Design review of an antibody Fv against a bacterial ribosomal subunit interface protein

The starting design is an antibody Fv that sits across the strands of a bacterial ribosomal subunit interface protein, reaching an adjoining loop and a helix.

Target sequence: MAFKIQLNTDNHIDGTDALEERVNAMMEQYLGRYFPRLTRLEVFLSDLNSDKGGADDKRCALEARLKNDDPVAASHDDEDMAKAIRGACDKLRTLLDTRIEKQRGY

Starting design: VH: QVQLVQSGAEVKKPGSSVKVSCKASGGSFDEYSYNWVRQAPGQGLEWMGGIVLLFNKANYAQKFQGRVTITADKSTSTAYMELSSLRSEDTAVYYCARRALTYSDDPDLRYVWGQGTTVTVSS VL: QSVLTQPPSASGTPGQRVTISCSGSSSNIGDNLVNWYQQLPGTAPKLLIYDNNKRPSGVPDRFSGSKSGTSASLAISGLQSEDEADYYCAATLSNLQPNVFGGGIKLTVL

In silico complex, binder last:
């Protein structure tokens, strides 16, 4: 069946339909060119210091799996959730490109 | 070098709980999944569940849902598995195993098992 | 749910080549890399083959792995008495999805 994106949130973040729609749009924007090569993409959003002061208390972690391969994971922390998501996507893109190149050239 | 060292053997009565620890050395603690696998005498390997701190999430095999709790403490680099409402069928060796979240050409960094913890449940 | 199927036992004599099988489905063996573990009595499993067919350092080249479709195989050439052990195939679907193990094959060296 069709490839799907799964959103996971911790206890400090409401996993609303609106958040899911926005996250799906961001995943397509930043990672869409990889979707045909993936069997799964999972997004994990966390608020690391909900009660405490500190920079970079939002985390986005991503897990993707290329067809016929192991999962690839990346994460990024930022004070702003949208920036955490973008940073994680940038890191994941680099890992995906490296893994795809190894599959072709091994 | 990467090692997983588990807590010692335990003898428990039915109905009680056990909490097994798994201390990791080497690598960044939160860049791995930590999985618990058990093996009853004469039986095969059975995955119980796992935790990934980077994802802030644990997942459990349906057979153990409601009886097992898997946690981790980054400050001590230790993962834990607690199994409650013990029965004689829970007598087994309990292994922790960790797996790198992202591919590595070095399998010794990607796949590591602890030495096992024998839990005996007897009346 | 998908279960990796291994015969419960196999045997061979020293010097022989034996092949140990593992059957699954597209969602486990087909879509994922397969690992093999060797387990000597009273010890933890040891990684023997990873990524379908690669050997970790220290594993002799008489051990080899392969995958075709939804099946995986471990071959042991030049069988030796110390190869008597349990052998498990495994696939990991994700870092948070259930790990899938075969039931294990007890190899006896006669």

All structures and binding effects here are computed, not measured. Numbering runs sequentially along each chain, without an antibody scheme.

On the strands, VH Phe55 lies against target Phe44, Ala61, Glu63 and Ala73, while VL Asn95 hydrogen-bonds to target Glu63. At the loop, VH Arg99 and Tyr111 engage target Asp70, and VH Thr102, Tyr103 and Asp105 meet the helix. Each step modifies the template, meaning the best design so far.

The first step, VH L54I, is predicted to boost binding and enters the template. Both side chains touch target Ser75 from CDR-H2, so the contacts do not explain the gain, though isoleucine's branching may fit the strand better.

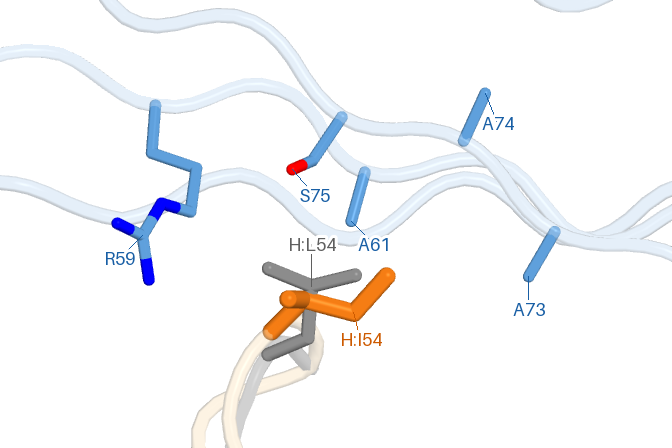
VH L54I near target Ala61, Ala74 and Ser75, with the old side chain gray, the new one orange and target residues blue. Dashes in these pictures mark polar contacts in a single prediction; only those that persist from model to model count as bonds in the text.

With VH I54E and T102L, predicted affinity is much lower. VH Glu54 trades nonpolar contact with target Ser75 for a hydrogen bond, while VH residue 102 leaves target Leu95 and only grazes target Ala73. Either desolvating a charge or losing the helix contact could be responsible. Neither change is kept.

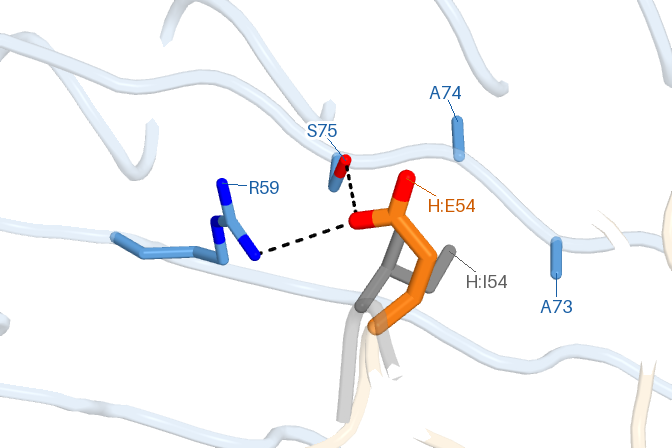
VH I54E beside target Arg59, Ala73, Ala74 and Ser75.

VL N95R is predicted to diminish binding sharply. This CDR-L3 residue keeps its backbone hydrogen bond to target Glu63 but loses its side-chain contacts there, instead forming a salt bridge with target Asp70 and a hydrogen bond to the backbone of target Pro71. VH Lys57 also leaves target Phe44. A long, charged side chain seems to fit poorly despite its new bonds, and the template stands.

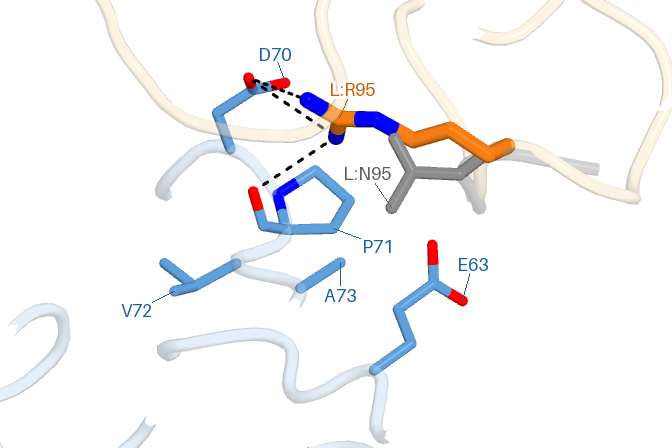
VL N95R among target Glu63, Asp70 and Pro71.

Together, VL L33N and N95F are predicted to be advantageous, and both join the template. In CDR-L1, leucine's contact with target Asn68, Asp69 and Asp70 narrows to Asp70, now with a hydrogen bond. VL Phe95 gives up the side-chain hydrogen bond to target Glu63, retains the backbone one, and extends its contacts to target Val72 and Ala73. VL Thr92 also gains a bond to target Asp70, while VH Arg99 loses its salt bridge. An amide plausibly suits the acidic loop and a ring the nonpolar strand, but their contributions cannot be separated.

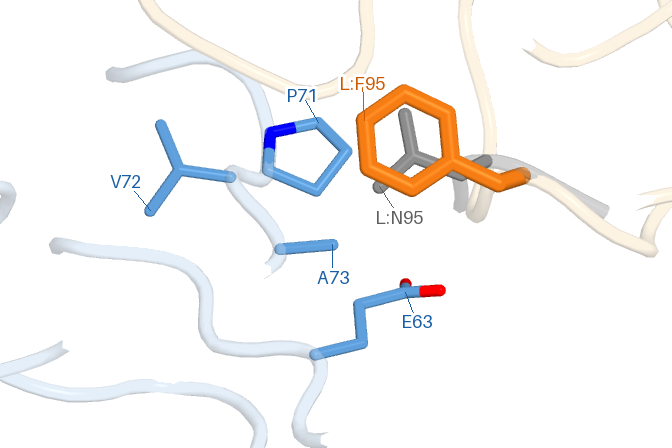
VL N95F against target Glu63, Pro71, Val72 and Ala73.

The next step, VH Y103L with VL D51T, is predicted to diminish binding. VH Tyr103 rests against target Arg99, and leucine additionally reaches target Leu66, Asp69, Asp70 and Val72. In CDR-L2, VL Thr51 replaces a likely repulsion from target Asp70 with a hydrogen bond. These apparent gains may be outweighed elsewhere: VH Arg110 approaches the similarly charged target Arg99, and hydrogen bonds from VH Lys57 to target Asn8 and VL Thr92 to target Asp70 disappear. The pair is dropped.

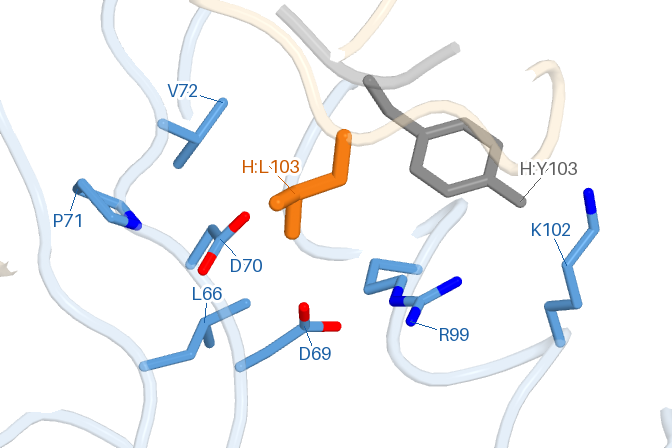
VH Y103L with target Leu66, Asp69, Asp70, Val72 and Arg99.

Pairing VH Y103L with VL L96I is predicted to be damaging, so the template is unchanged. VL residue 96 touches target Phe44 either way, and VH Leu103 adds target Val72. VH Arg110 again nears target Arg99 and cedes its salt bridge with target Asp70 to VH Arg99. This CDR-H3 rearrangement may be costly, but neither change is isolated.

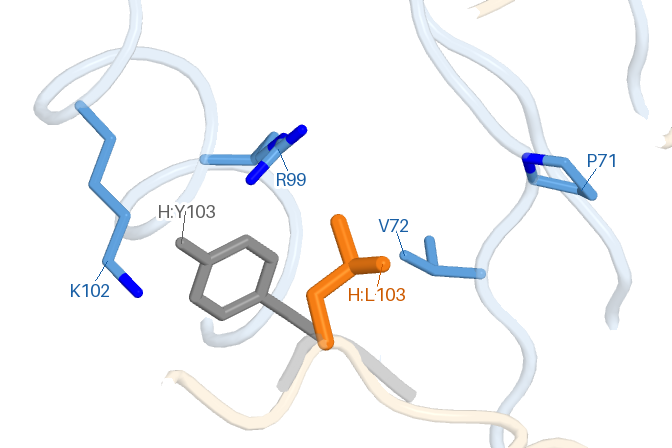
VH Y103L near target Pro71, Val72, Arg99 and Lys102.

Predicted affinity is lower with VH I54L and VL N33G. In the current template, VH Ile54 lies against target Ala61, Ala74 and Ser75, whereas leucine only skims the strands. VL Gly33 makes a backbone hydrogen bond with target Asp69 but has no side chain to hold target Asp70. Both losses may matter, and neither change is retained.

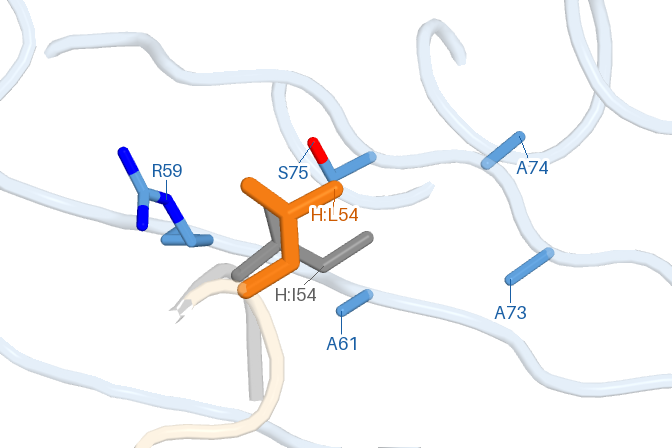
VH I54L beside target Arg59, Ala61, Ala74 and Ser75.

VH I54L combined with VH R99G is predicted to diminish binding and is set aside. Leucine keeps only target Ser75, and glycine removes the contact that VH Arg99 makes with target Pro71. The result agrees with the earlier preference for isoleucine, although a more flexible CDR-H3 could contribute.

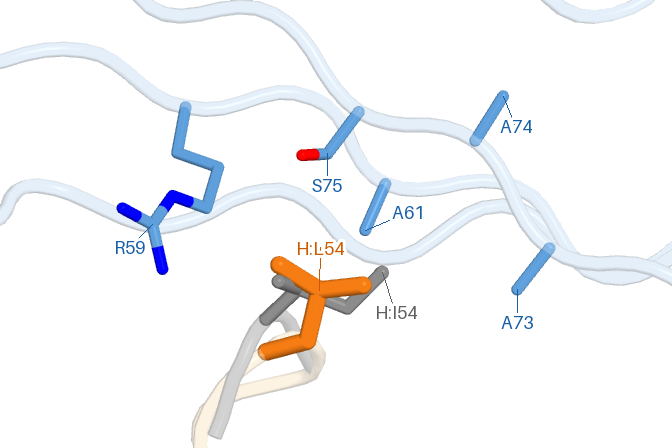
VH I54L with target Ala61, Ala73, Ala74 and Ser75.

VH F55P with VL F95I is predicted to be severely damaging. Both rings bordering target Glu63 and Ala73 are removed, and proline may also distort CDR-H2. The Fv cannot be placed reliably on the target, so its new contacts are unknown. The template keeps both phenylalanines.

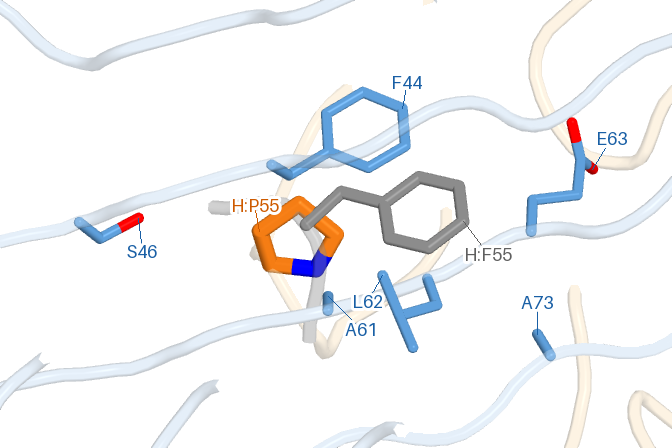
VH F55P shown with target Phe44, Ala61, Glu63 and Ala73.

VH Y103L and D105L are predicted to be tolerated, with no clear gain, and are not adopted. VH Leu103 adds contact with target Asp70 and Val72, while VH Leu105 loses the salt bridge to target Lys102 and finds no lasting partner. That bridge appears dispensable in this combination, and leucine at VH 103 is not always accompanied by a penalty.

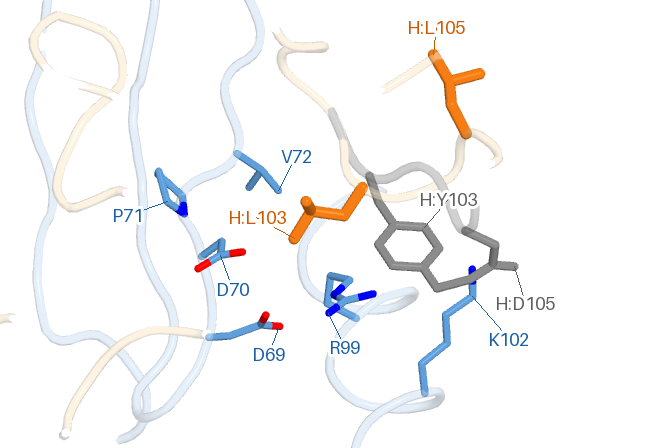
VH Y103L and D105L near target Asp70, Val72, Arg99 and Lys102.

For VH F55I with VL F95Y, predicted affinity is far lower, and the template stays. VL Tyr95 preserves the ring's contacts and adds a hydrogen bond to the backbone of target Pro71. VH Ile55 holds target Phe44 but loses target Ala61, Glu63 and Ala73, making it the likelier cause.

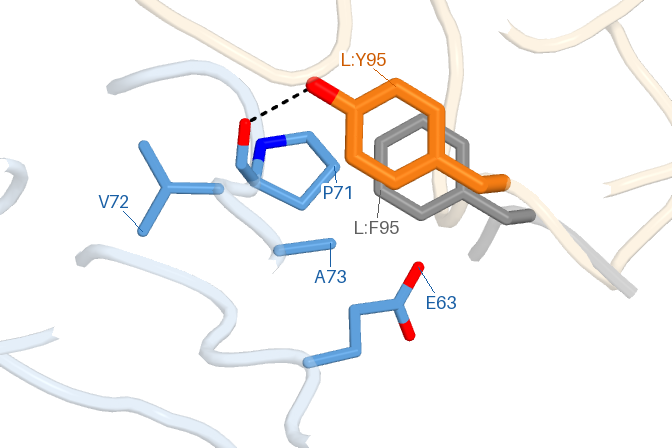
VL F95Y against target Glu63, Pro71, Val72 and Ala73.

VH F55V alone is predicted to diminish binding greatly and is discarded. Like isoleucine, valine reaches only target Phe44. This step isolates the position and suggests that hydrophobicity is not enough: the side chain needs the breadth of a ring to span the strands.

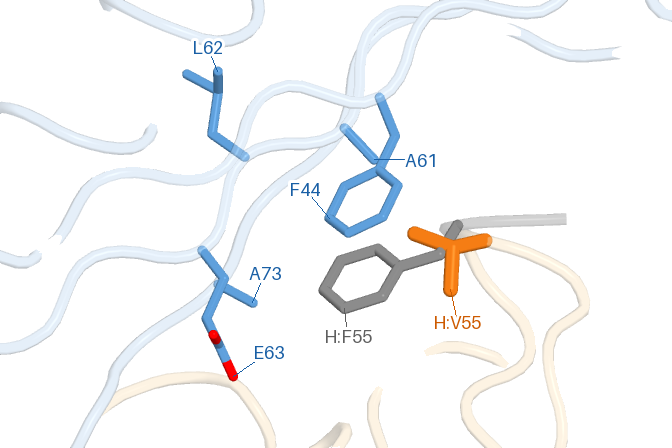
VH F55V among target Phe44, Ala61, Glu63 and Ala73.

With VH S104D, predicted affinity is essentially unchanged. Neither side chain at this CDR-H3 position engages the target consistently, which may explain the indifference even as other contacts around target Asp70 shift. The template retains serine.

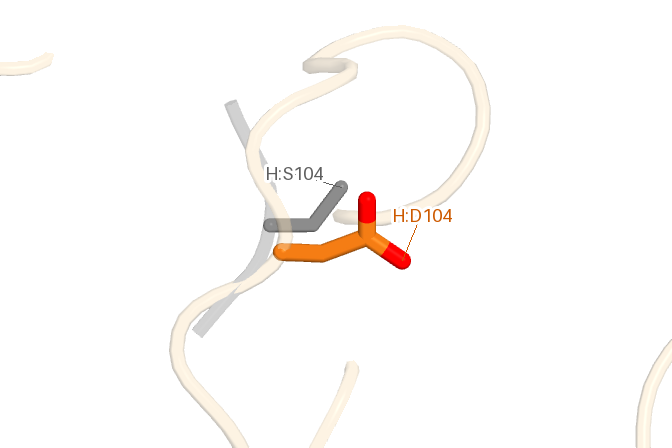
VH S104D, with no target residue near enough to draw.

VH I54L plus VL F95H is predicted to be damaging and is not carried forward. Leucine again loses target Ala61 and Ala74. Histidine gains a side-chain hydrogen bond to target Glu63 but no longer reaches target Ala73. Reduced strand coverage is a plausible cause, though the leucine alone might account for the result.

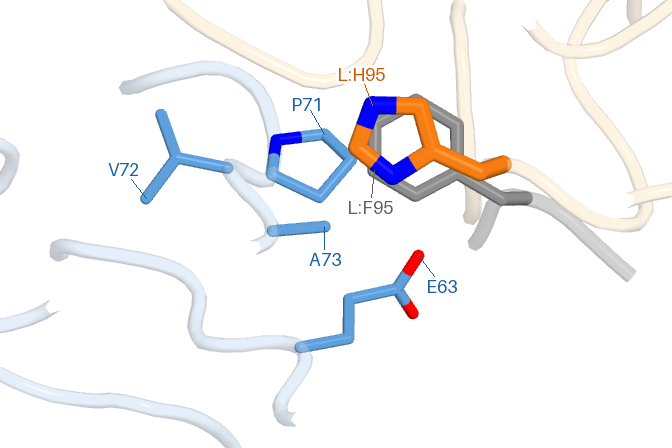
VL F95H beside target Glu63, Pro71, Val72 and Ala73.

VH F55E with VL S94L is predicted to diminish binding steeply, leaving the template as it is. VL residue 94 extends its contact from target Arg40 to target Glu42, Glu63 and Pro71. VH Glu55, however, rests only on target Phe44 and brings a negative charge near target Glu63. Loss of the ring, perhaps compounded by repulsion, probably dominates.

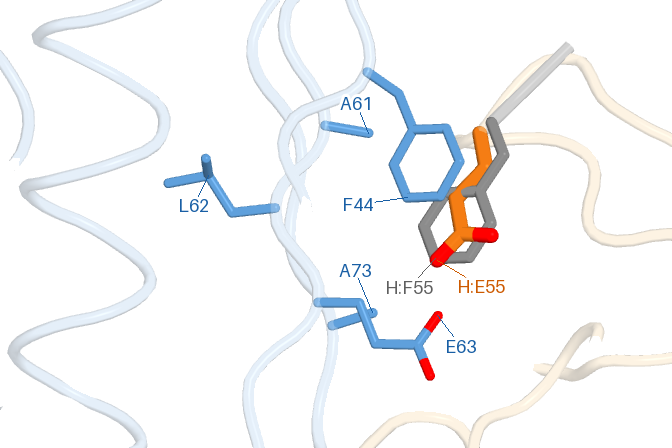
VH F55E near target Phe44, Ala61, Glu63 and Ala73.

The best design carries VH L54I with VL L33N and N95F. Its predicted affinity is much higher than that of the starting design, and its interface is modelled with confidence.

Final design: VH: QVQLVQSGAEVKKPGSSVKVSCKASGGSFDEYSYNWVRQAPGQGLEWMGGIVLIFNKANYAQKFQGRVTITADKSTSTAYMELSSLRSEDTAVYYCARRALTYSDDPDLRYVWGQGTTVTVSS VL: QSVLTQPPSASGTPGQRVTISCSGSSSNIGDNNVNWYQQLPGTAPKLLIYDNNKRPSGVPDRFSGSKSGTSASLAISGLQSEDEADYYCAATLSFLQPNVFGGGIKLTVL

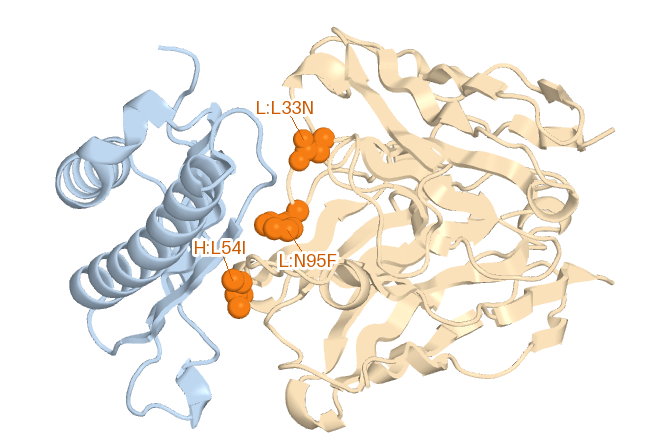
The final complex, with the target pale blue, the binder pale orange and side chains that differ from the start as orange spheres.

The predictions favor broad nonpolar coverage of this target's strands. The clearest requirement is phenylalanine at VH 55, spanning target Phe44, Ala61, Glu63 and Ala73, with isoleucine preferred to leucine at VH 54. They also favor phenylalanine at VL 95 over target Pro71 to Ala73 and asparagine at VL 33 against target Asp70, though these two are supported as a pair. VH Arg110, VH Tyr111 and VL Thr92 complete the modelled polar network around target Asp70, while VH 104 and 105 appear more permissive. The predictions argue against small aliphatic residues at VH 55, arginine at VL 95 and, on the evidence of paired changes, glutamate at VH 54 or 55. A new hydrogen bond or salt bridge is not, by itself, a reason to expect tighter binding.